User: How can a nanobody grip a patch where acidic side chains and arginines lie among exposed hydrophobic groups on strands and a loop? The target is a dinitrogenase iron-molybdenum cofactor biosynthesis domain-containing protein from Paenibacillus.

Target: MAYKLAVGSSDGEVVDQHFGRSERFYIYEVEDTGTWSLLEVRDNVTNREEGEHHGGELARTIDLLQDCSRVLVMQIGQGAQQSLKSLGITVYSSRGTVEDALGKLIAFESKRRNRSFLDRSQAE

Starting nanobody: DVQLVESGGGLVQPGGSLRLSCAASESIISGNPMAWYRQGPGEQRELVAVILIRGRIDYADSVKGRFTISRDNAKNMVYLLMSNLRPEDTAVYYCNRSSNPPWGQGTQVTVSS

Modelled complex:
Amino acid sequence: MAYKLAVGSSDGEVVDQHFGRSERFYIYEVEDTGTWSLLEVRDNVTNREEGEHHGGELARTIDLLQDCSRVLVMQIGQGAQQSLKSLGITVYSSRGTVEDALGKLIAFESKRRNRSFLDRSQAE
Amino acid sequence: DVQLVESGGGLVQPGGSLRLSCAASESIISGNPMAWYRQGPGEQRELVAVILIRGRIDYADSVKGRFTISRDNAKNMVYLLMSNLRPEDTAVYYCNRSSNPPWGQGTQVTVSS
């Protein structure tokens, strides 16, 4: 099944954003085959200044990404990470290029699927 | 307020070419990803081509090898050169720095068979 992954990036090429201060997210669709394509570029218009309304900004950012099952950012605070996990959204942290980080994420996720398939095959 | 104005659409025969232009009212092209989208009759708007801030380009599979996105930061313009046009390329074409509203009026491209 295809899934949506949100990447916090200032330029779309480097994973360089803190989750709570990200001005822009790049939304990728990742196929079961491990290929990916950019679907959307979502602006997070609430982040011009550091949060006087910290809880409100976090909630709006999470709402912006509720259709995504994964989030990839450079850094994320414990509160935000816990909020995303409670919604079933898996969080990945990385530094480096978006291409490299996506490749590693997809390879990691693919290995998890292969282990589950092998386990089921052996049990049967 | 930044406005994006699309132009260059028209009626062409299959196999023809068009060059679309996107003019920004402010100097925003160099600081943002810029993309072309299209919406055919009864369809959802889809991303066609994107040029990222540092110049990396991606295309939808349906237009690879036929369409070319480019930009001119000094003129505050984004372009889409469309070649070897097909009837299925018929749509209203939009440019935008994101997938968020607001959207311009777009420019109609009609490829008649």

Model: It must cover hydrophobic surface while finding partners for any polar groups it removes from water. The structures here are computed, so every effect on binding is a prediction rather than a measurement. Each variant is compared with the incumbent, the best design so far. Numbering is sequential along each chain, not by an antibody scheme, and residues are the binder's unless marked as the target's.

User: What does p.Asp58Lys in CDR2 do?

Model: The variant ranks far lower. Asp58 has no stable contact with the target, yet with lysine the nanobody cannot be placed reliably. The contacts do not explain why this charge reversal costs so much.

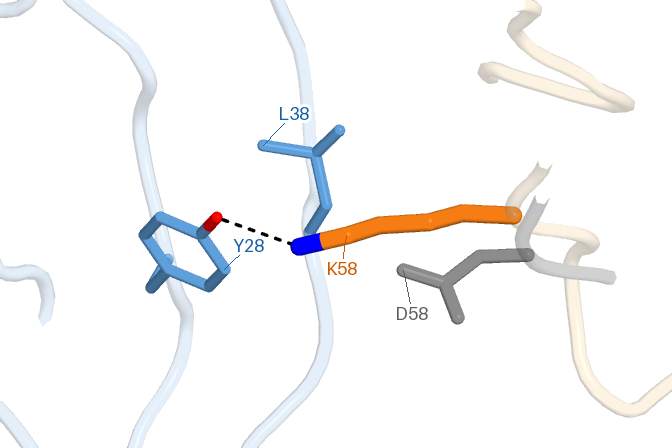
The p.Asp58Lys site, with the old side chain gray, the new one orange, and target Tyr28 and Leu38 blue. In every panel, a dashed line is a polar contact in that particular model; only those that persist from model to model count as bonds in the text.

User: What about p.Ile53Tyr in CDR2 with p.Ser98Thr in CDR3?

Model: That pair also ranks far lower. Ile53 rests against target Asp11 and Ser98 against target Val41, whereas the variant has no dependable binding arrangement. Added bulk at either position could be responsible.

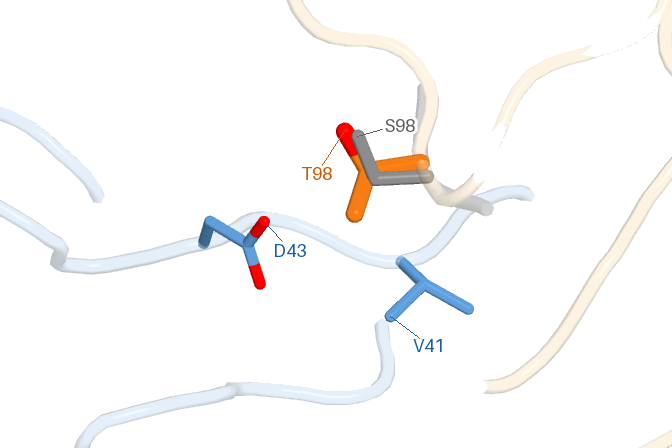
The p.Ser98Thr replacement beside target Val41 and Asp43.

User: And p.Ser98Met with p.Ser99Ile, both in CDR3?

Model: Together they rank far lower. Ser98 touches target Val41, while Ser99 lies against target Glu40 and hydrogen-bonds to the backbone of target Val41. With larger, nonpolar side chains the placement becomes uncertain, perhaps because they hinder this close approach to the strand.

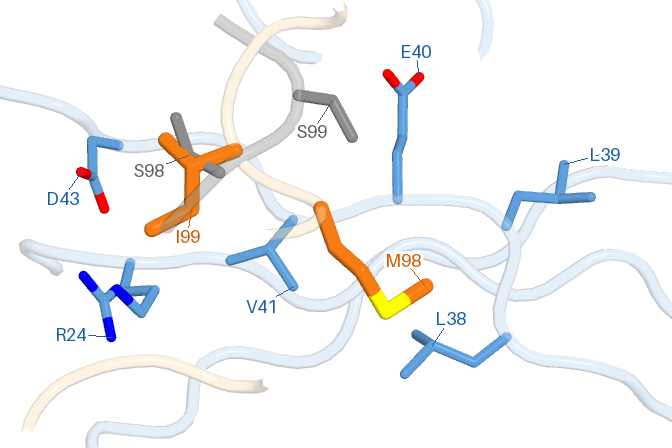
The p.Ser98Met and p.Ser99Ile replacements near target Glu40, Val41 and Asp43.

User: How does p.Ser99Asn fare alone?

Model: It ranks far lower than the incumbent. No convincing complex replaces the one in which serine meets target Glu40 and Val41. Polarity alone seems insufficient: asparagine's longer amide may not fit where a short hydroxyl does.

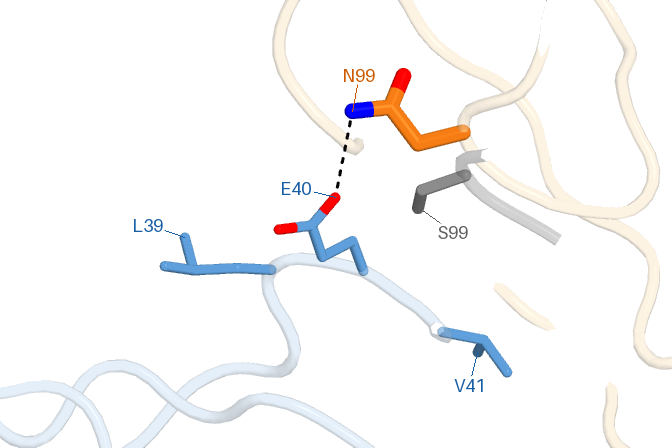
The p.Ser99Asn replacement with target Leu39, Glu40 and Val41.

User: What happens with p.Leu52Val in CDR2?

Model: This ranks far lower. Leu52 sits against target Gly12, and shortening it leaves the docking unresolved. Glycine has no side chain to meet a partner halfway, so valine may lack the necessary reach.

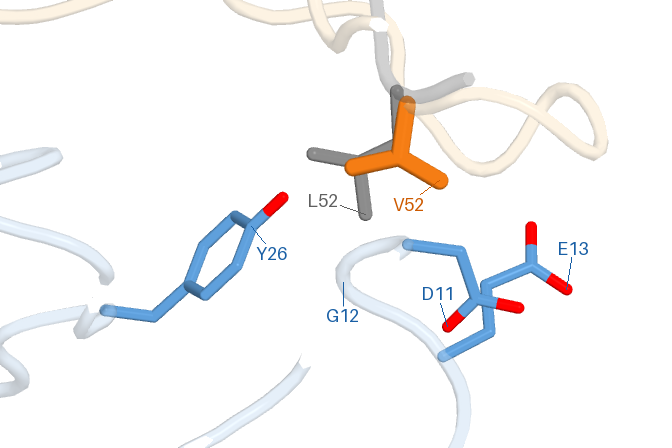
The p.Leu52Val replacement among target Asp11, Gly12, Glu13 and Tyr26.

User: In CDR1, what about p.Asn32Gly with p.Pro33Tyr?

Model: The combination ranks far lower. Asn32 hydrogen-bonds to target Arg24, and Pro33 nestles against target Arg24 and Tyr26; the variant has no trustworthy placement. Losing the amide, loosening the loop or adding a large ring could each contribute.

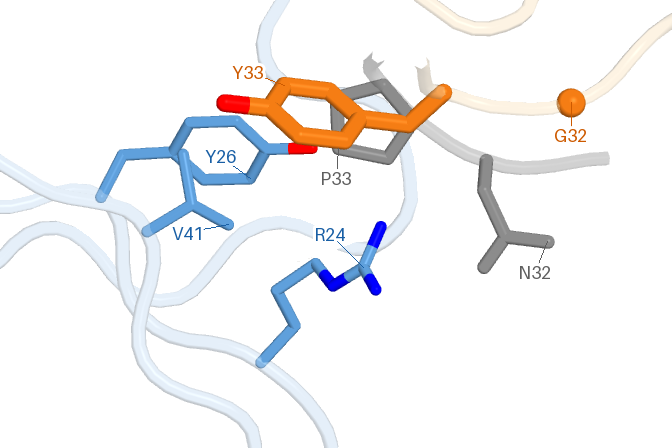
The p.Asn32Gly and p.Pro33Tyr replacements with target Arg24, Tyr26 and Val41.

User: And p.Ile53Lys with p.Ser99Met?

Model: This variant ranks lower. Lys53 loses isoleucine's contact with target Asp11, despite its complementary charge. Met99 still touches target Glu40 and pairs backbone to backbone with target Val41, but lacks serine's additional hydrogen bond to that backbone. Ser98 gains contact with target Asp43, apparently too little to compensate.

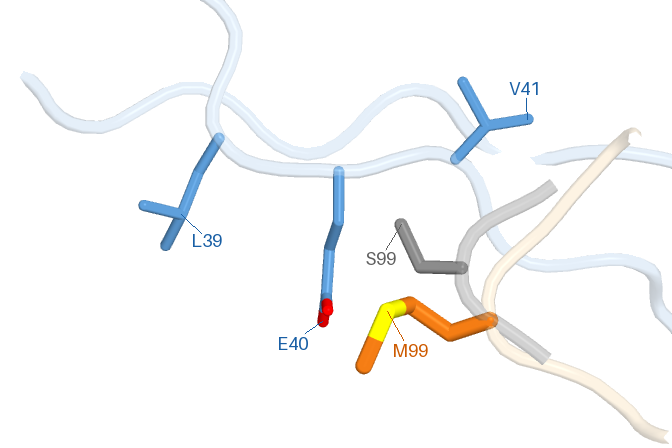
The p.Ser99Met replacement alongside target Leu39, Glu40 and Val41.

User: What comes of p.Gly31Arg in CDR1 with p.Ile53Gln?

Model: They rank lower, so the starting design remains the incumbent. Gly31 grazes target Arg24, while Arg31 finds no lasting partner. Gln53 meets target Asp11 as isoleucine does. Repulsion between the arginines is plausible, but neither replacement is isolated.

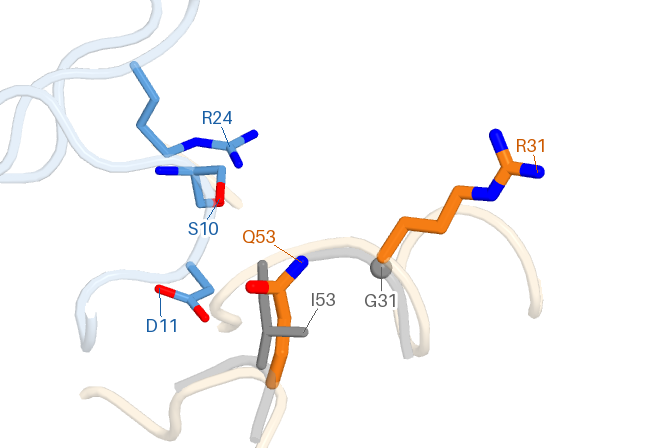
The p.Gly31Arg and p.Ile53Gln replacements with target Ser10, Asp11 and Arg24.

User: How about p.Ser99Thr?

Model: It ranks higher and becomes the incumbent. Threonine keeps serine's contacts, including the hydrogen bonds to target Val41, and adds a hydrogen bond to target Glu40. Framework Tyr37 now touches that glutamate too, and Ser98 reaches target Asp43. The extra methyl group may help seat the loop while preserving the hydroxyl.

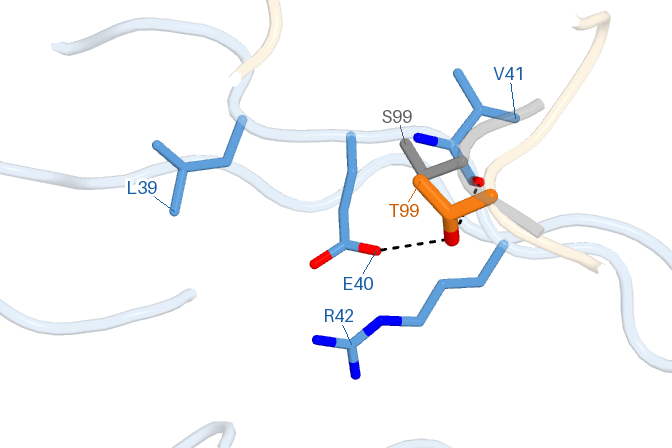
The p.Ser99Thr replacement beside target Leu39, Glu40, Val41 and Arg42.

User: What do p.Val50Ile and p.Ile53Pro do in CDR2?

Model: The pair ranks higher, and both are carried forward with Thr99. Position 50 still contacts target Leu38 and position 53 target Asp11, while Leu52 gains contact with target Tyr26. Isoleucine may fill the hydrophobic contact better and proline may stiffen the loop, though their contributions cannot be separated.

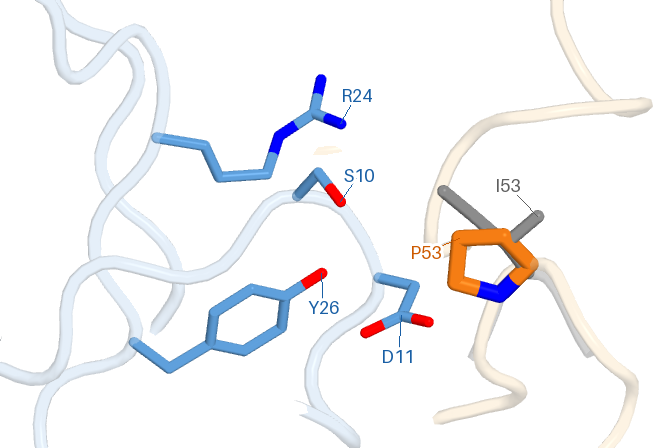
The p.Ile53Pro replacement among target Ser10, Asp11, Arg24 and Tyr26.

User: And p.Pro33Phe with p.Arg56Glu?

Model: These rank far lower. In the incumbent, Pro33 lies against target Arg24 and Tyr26, and Arg56 in CDR2 touches target Glu13 and forms a salt bridge with target Glu99. The variant cannot be docked with confidence. Glutamate could repel those acids, and phenylalanine could crowd proline's niche.

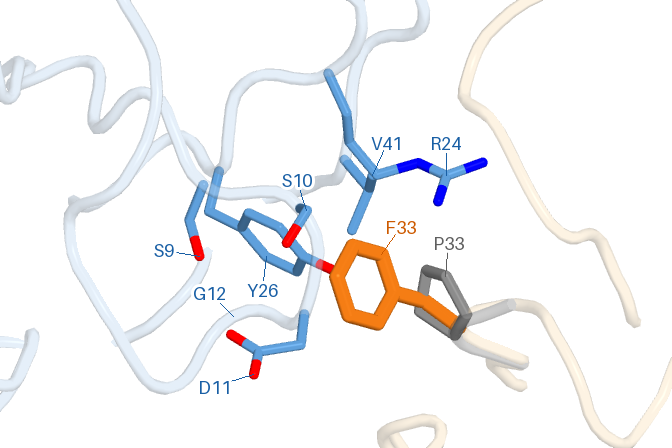
The p.Pro33Phe replacement, with the variant laid onto the earlier design's pose, near target Arg24, Tyr26 and Val41.

User: What about p.Leu52Arg with p.Arg97Gln?

Model: The result ranks lower. Leu52 contacts target Gly12, Glu13 and Tyr26; arginine retains only the glycine among these, adding hydrogen bonds to its backbone and to target Tyr28. In CDR3, Gln97 merely brushes target Val41, removing a like-charge approach to target Arg24 but also a salt bridge with target Asp43. The losses seem to outweigh the gains.

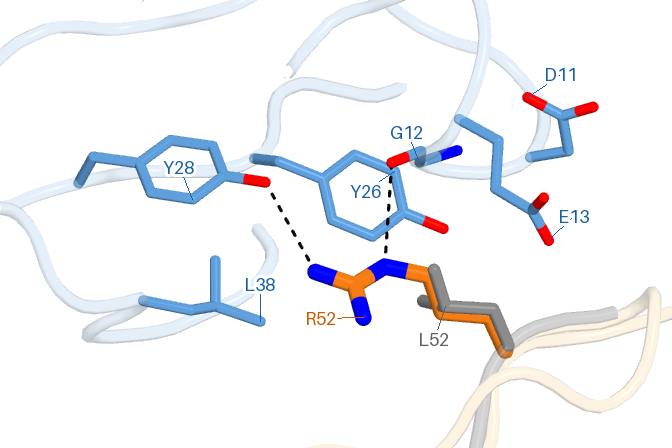
The p.Leu52Arg replacement with target Gly12, Glu13, Tyr26 and Tyr28.

User: How does p.Arg56Gly with p.Thr99Ser compare?

Model: It ranks lower. Gly56 only skims target Glu13 and cannot bridge to target Glu99. Ser99 keeps threonine's contacts, even the hydrogen bond to target Glu40, so that bond is not unique to threonine. The lost salt bridge is a likely cause, although serine also trails threonine when compared alone.

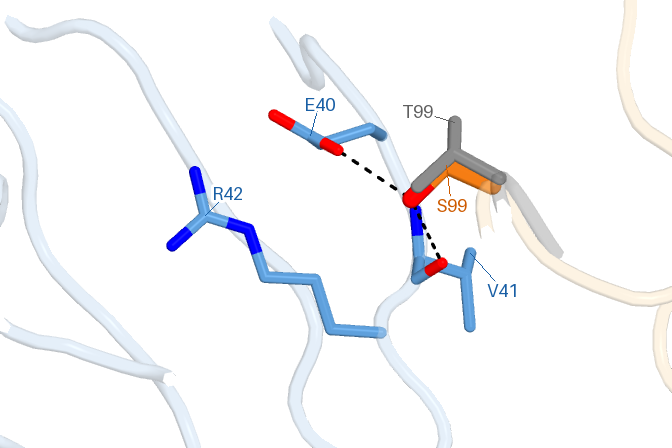
The p.Thr99Ser replacement next to target Glu40, Val41 and Arg42.

User: What does p.Leu52Phe do?

Model: Phenylalanine ranks far lower. It touches target Gly12, Glu13 and Tyr26 just as leucine does, and Arg54 and Arg56 even gain hydrogen bonds to target Glu13 and Gly12, respectively. These contacts leave the drop unexplained.

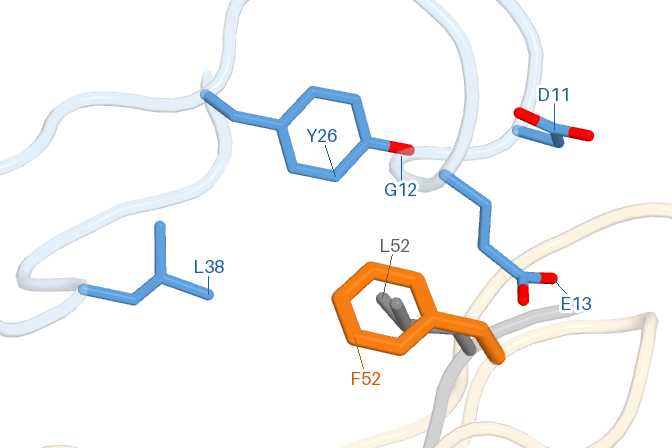
The p.Leu52Phe replacement among target Gly12, Glu13, Tyr26 and Leu38.

User: And p.Arg56Lys with p.Pro101Ser?

Model: This variant ranks higher and takes over as incumbent. Lys56 preserves the contact with target Glu13 and the salt bridge to target Glu99. In CDR3, Ser101 lightly touches target Asp43, where proline has no consistent partner. Asn100 gains contact with target Arg42, and Arg97 no longer sits close to the like charge of target Arg24. A more flexible CDR3 may settle better, but either replacement could be responsible.

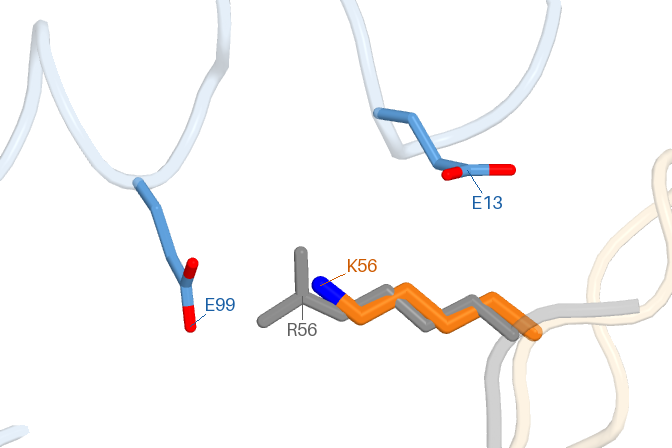
The p.Arg56Lys replacement with target Glu13 and Glu99.

User: What about p.Ile57Thr with p.Asp58Lys in CDR2?

Model: It ranks about level, and the incumbent stays. Neither residue at position 57 engages the target steadily, while Lys58, unlike aspartate, hydrogen-bonds to target Tyr28. The same lysine is very costly in the starting design, so its effect appears to depend on the surrounding sequence.

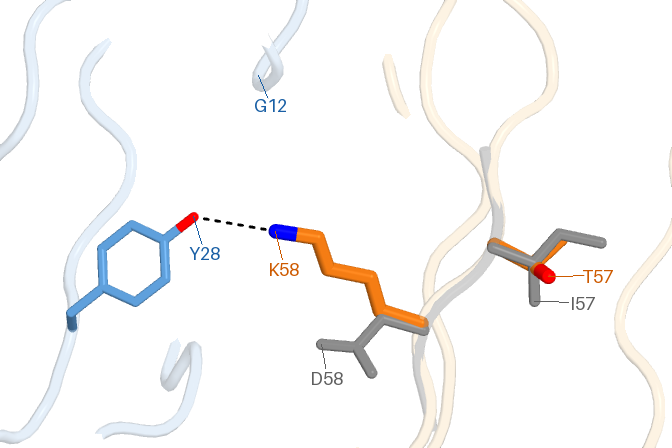
The p.Ile57Thr and p.Asp58Lys replacements near target Gly12 and Tyr28.

User: Which design is best overall?

Model: The one carrying p.Val50Ile, p.Ile53Pro, p.Arg56Lys, p.Ser99Thr and p.Pro101Ser. It ranks far higher than the start, and its interface is predicted with confidence.

Final nanobody: DVQLVESGGGLVQPGGSLRLSCAASESIISGNPMAWYRQGPGEQRELVAIILPRGKIDYADSVKGRFTISRDNAKNMVYLLMSNLRPEDTAVYYCNRSTNSPWGQGTQVTVSS

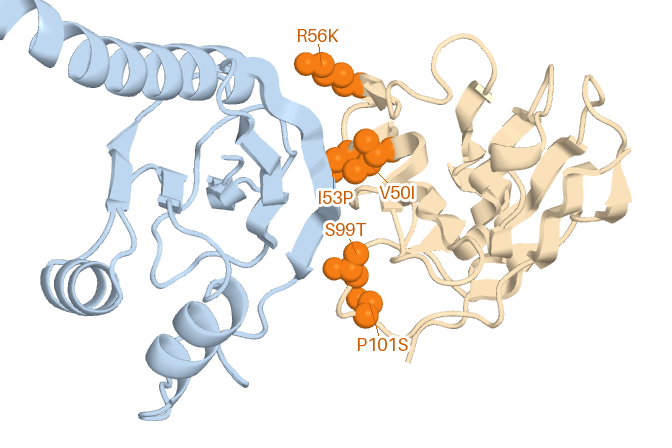
The whole final complex, with the target pale blue, the binder pale orange and side chains that differ from the start as orange spheres.

User: What does this target want from a binder?

Model: The predictions favor a CDR3 that lies along the target strand from Glu40 to Asp43. Position 99 suits a small hydroxyl side chain, preferably threonine, with its backbone paired to target Val41. Arg97, Ser98 and Asn100 supply charged and polar partners for target Asp43.

In CDR2, they favor aliphatic side chains, with Ile50 against target Leu38 and Leu52 spanning target Gly12 and Tyr26. Compact Pro53 suits the spot beside target Asp11, and a positive charge at 56 complements target Glu13 and Glu99. Asn32 and Pro33 cover the area around target Arg24, while framework Tyr37 and Leu47 cover the target from Leu38 to Glu40.

The predictions argue against valine or phenylalanine at 52 and asparagine at 99. More tentatively, since the evidence comes from paired replacements, they disfavor aromatic rings at 33, extra bulk at 98, large nonpolar side chains at 99, and removing the positive charge at 56 or 97.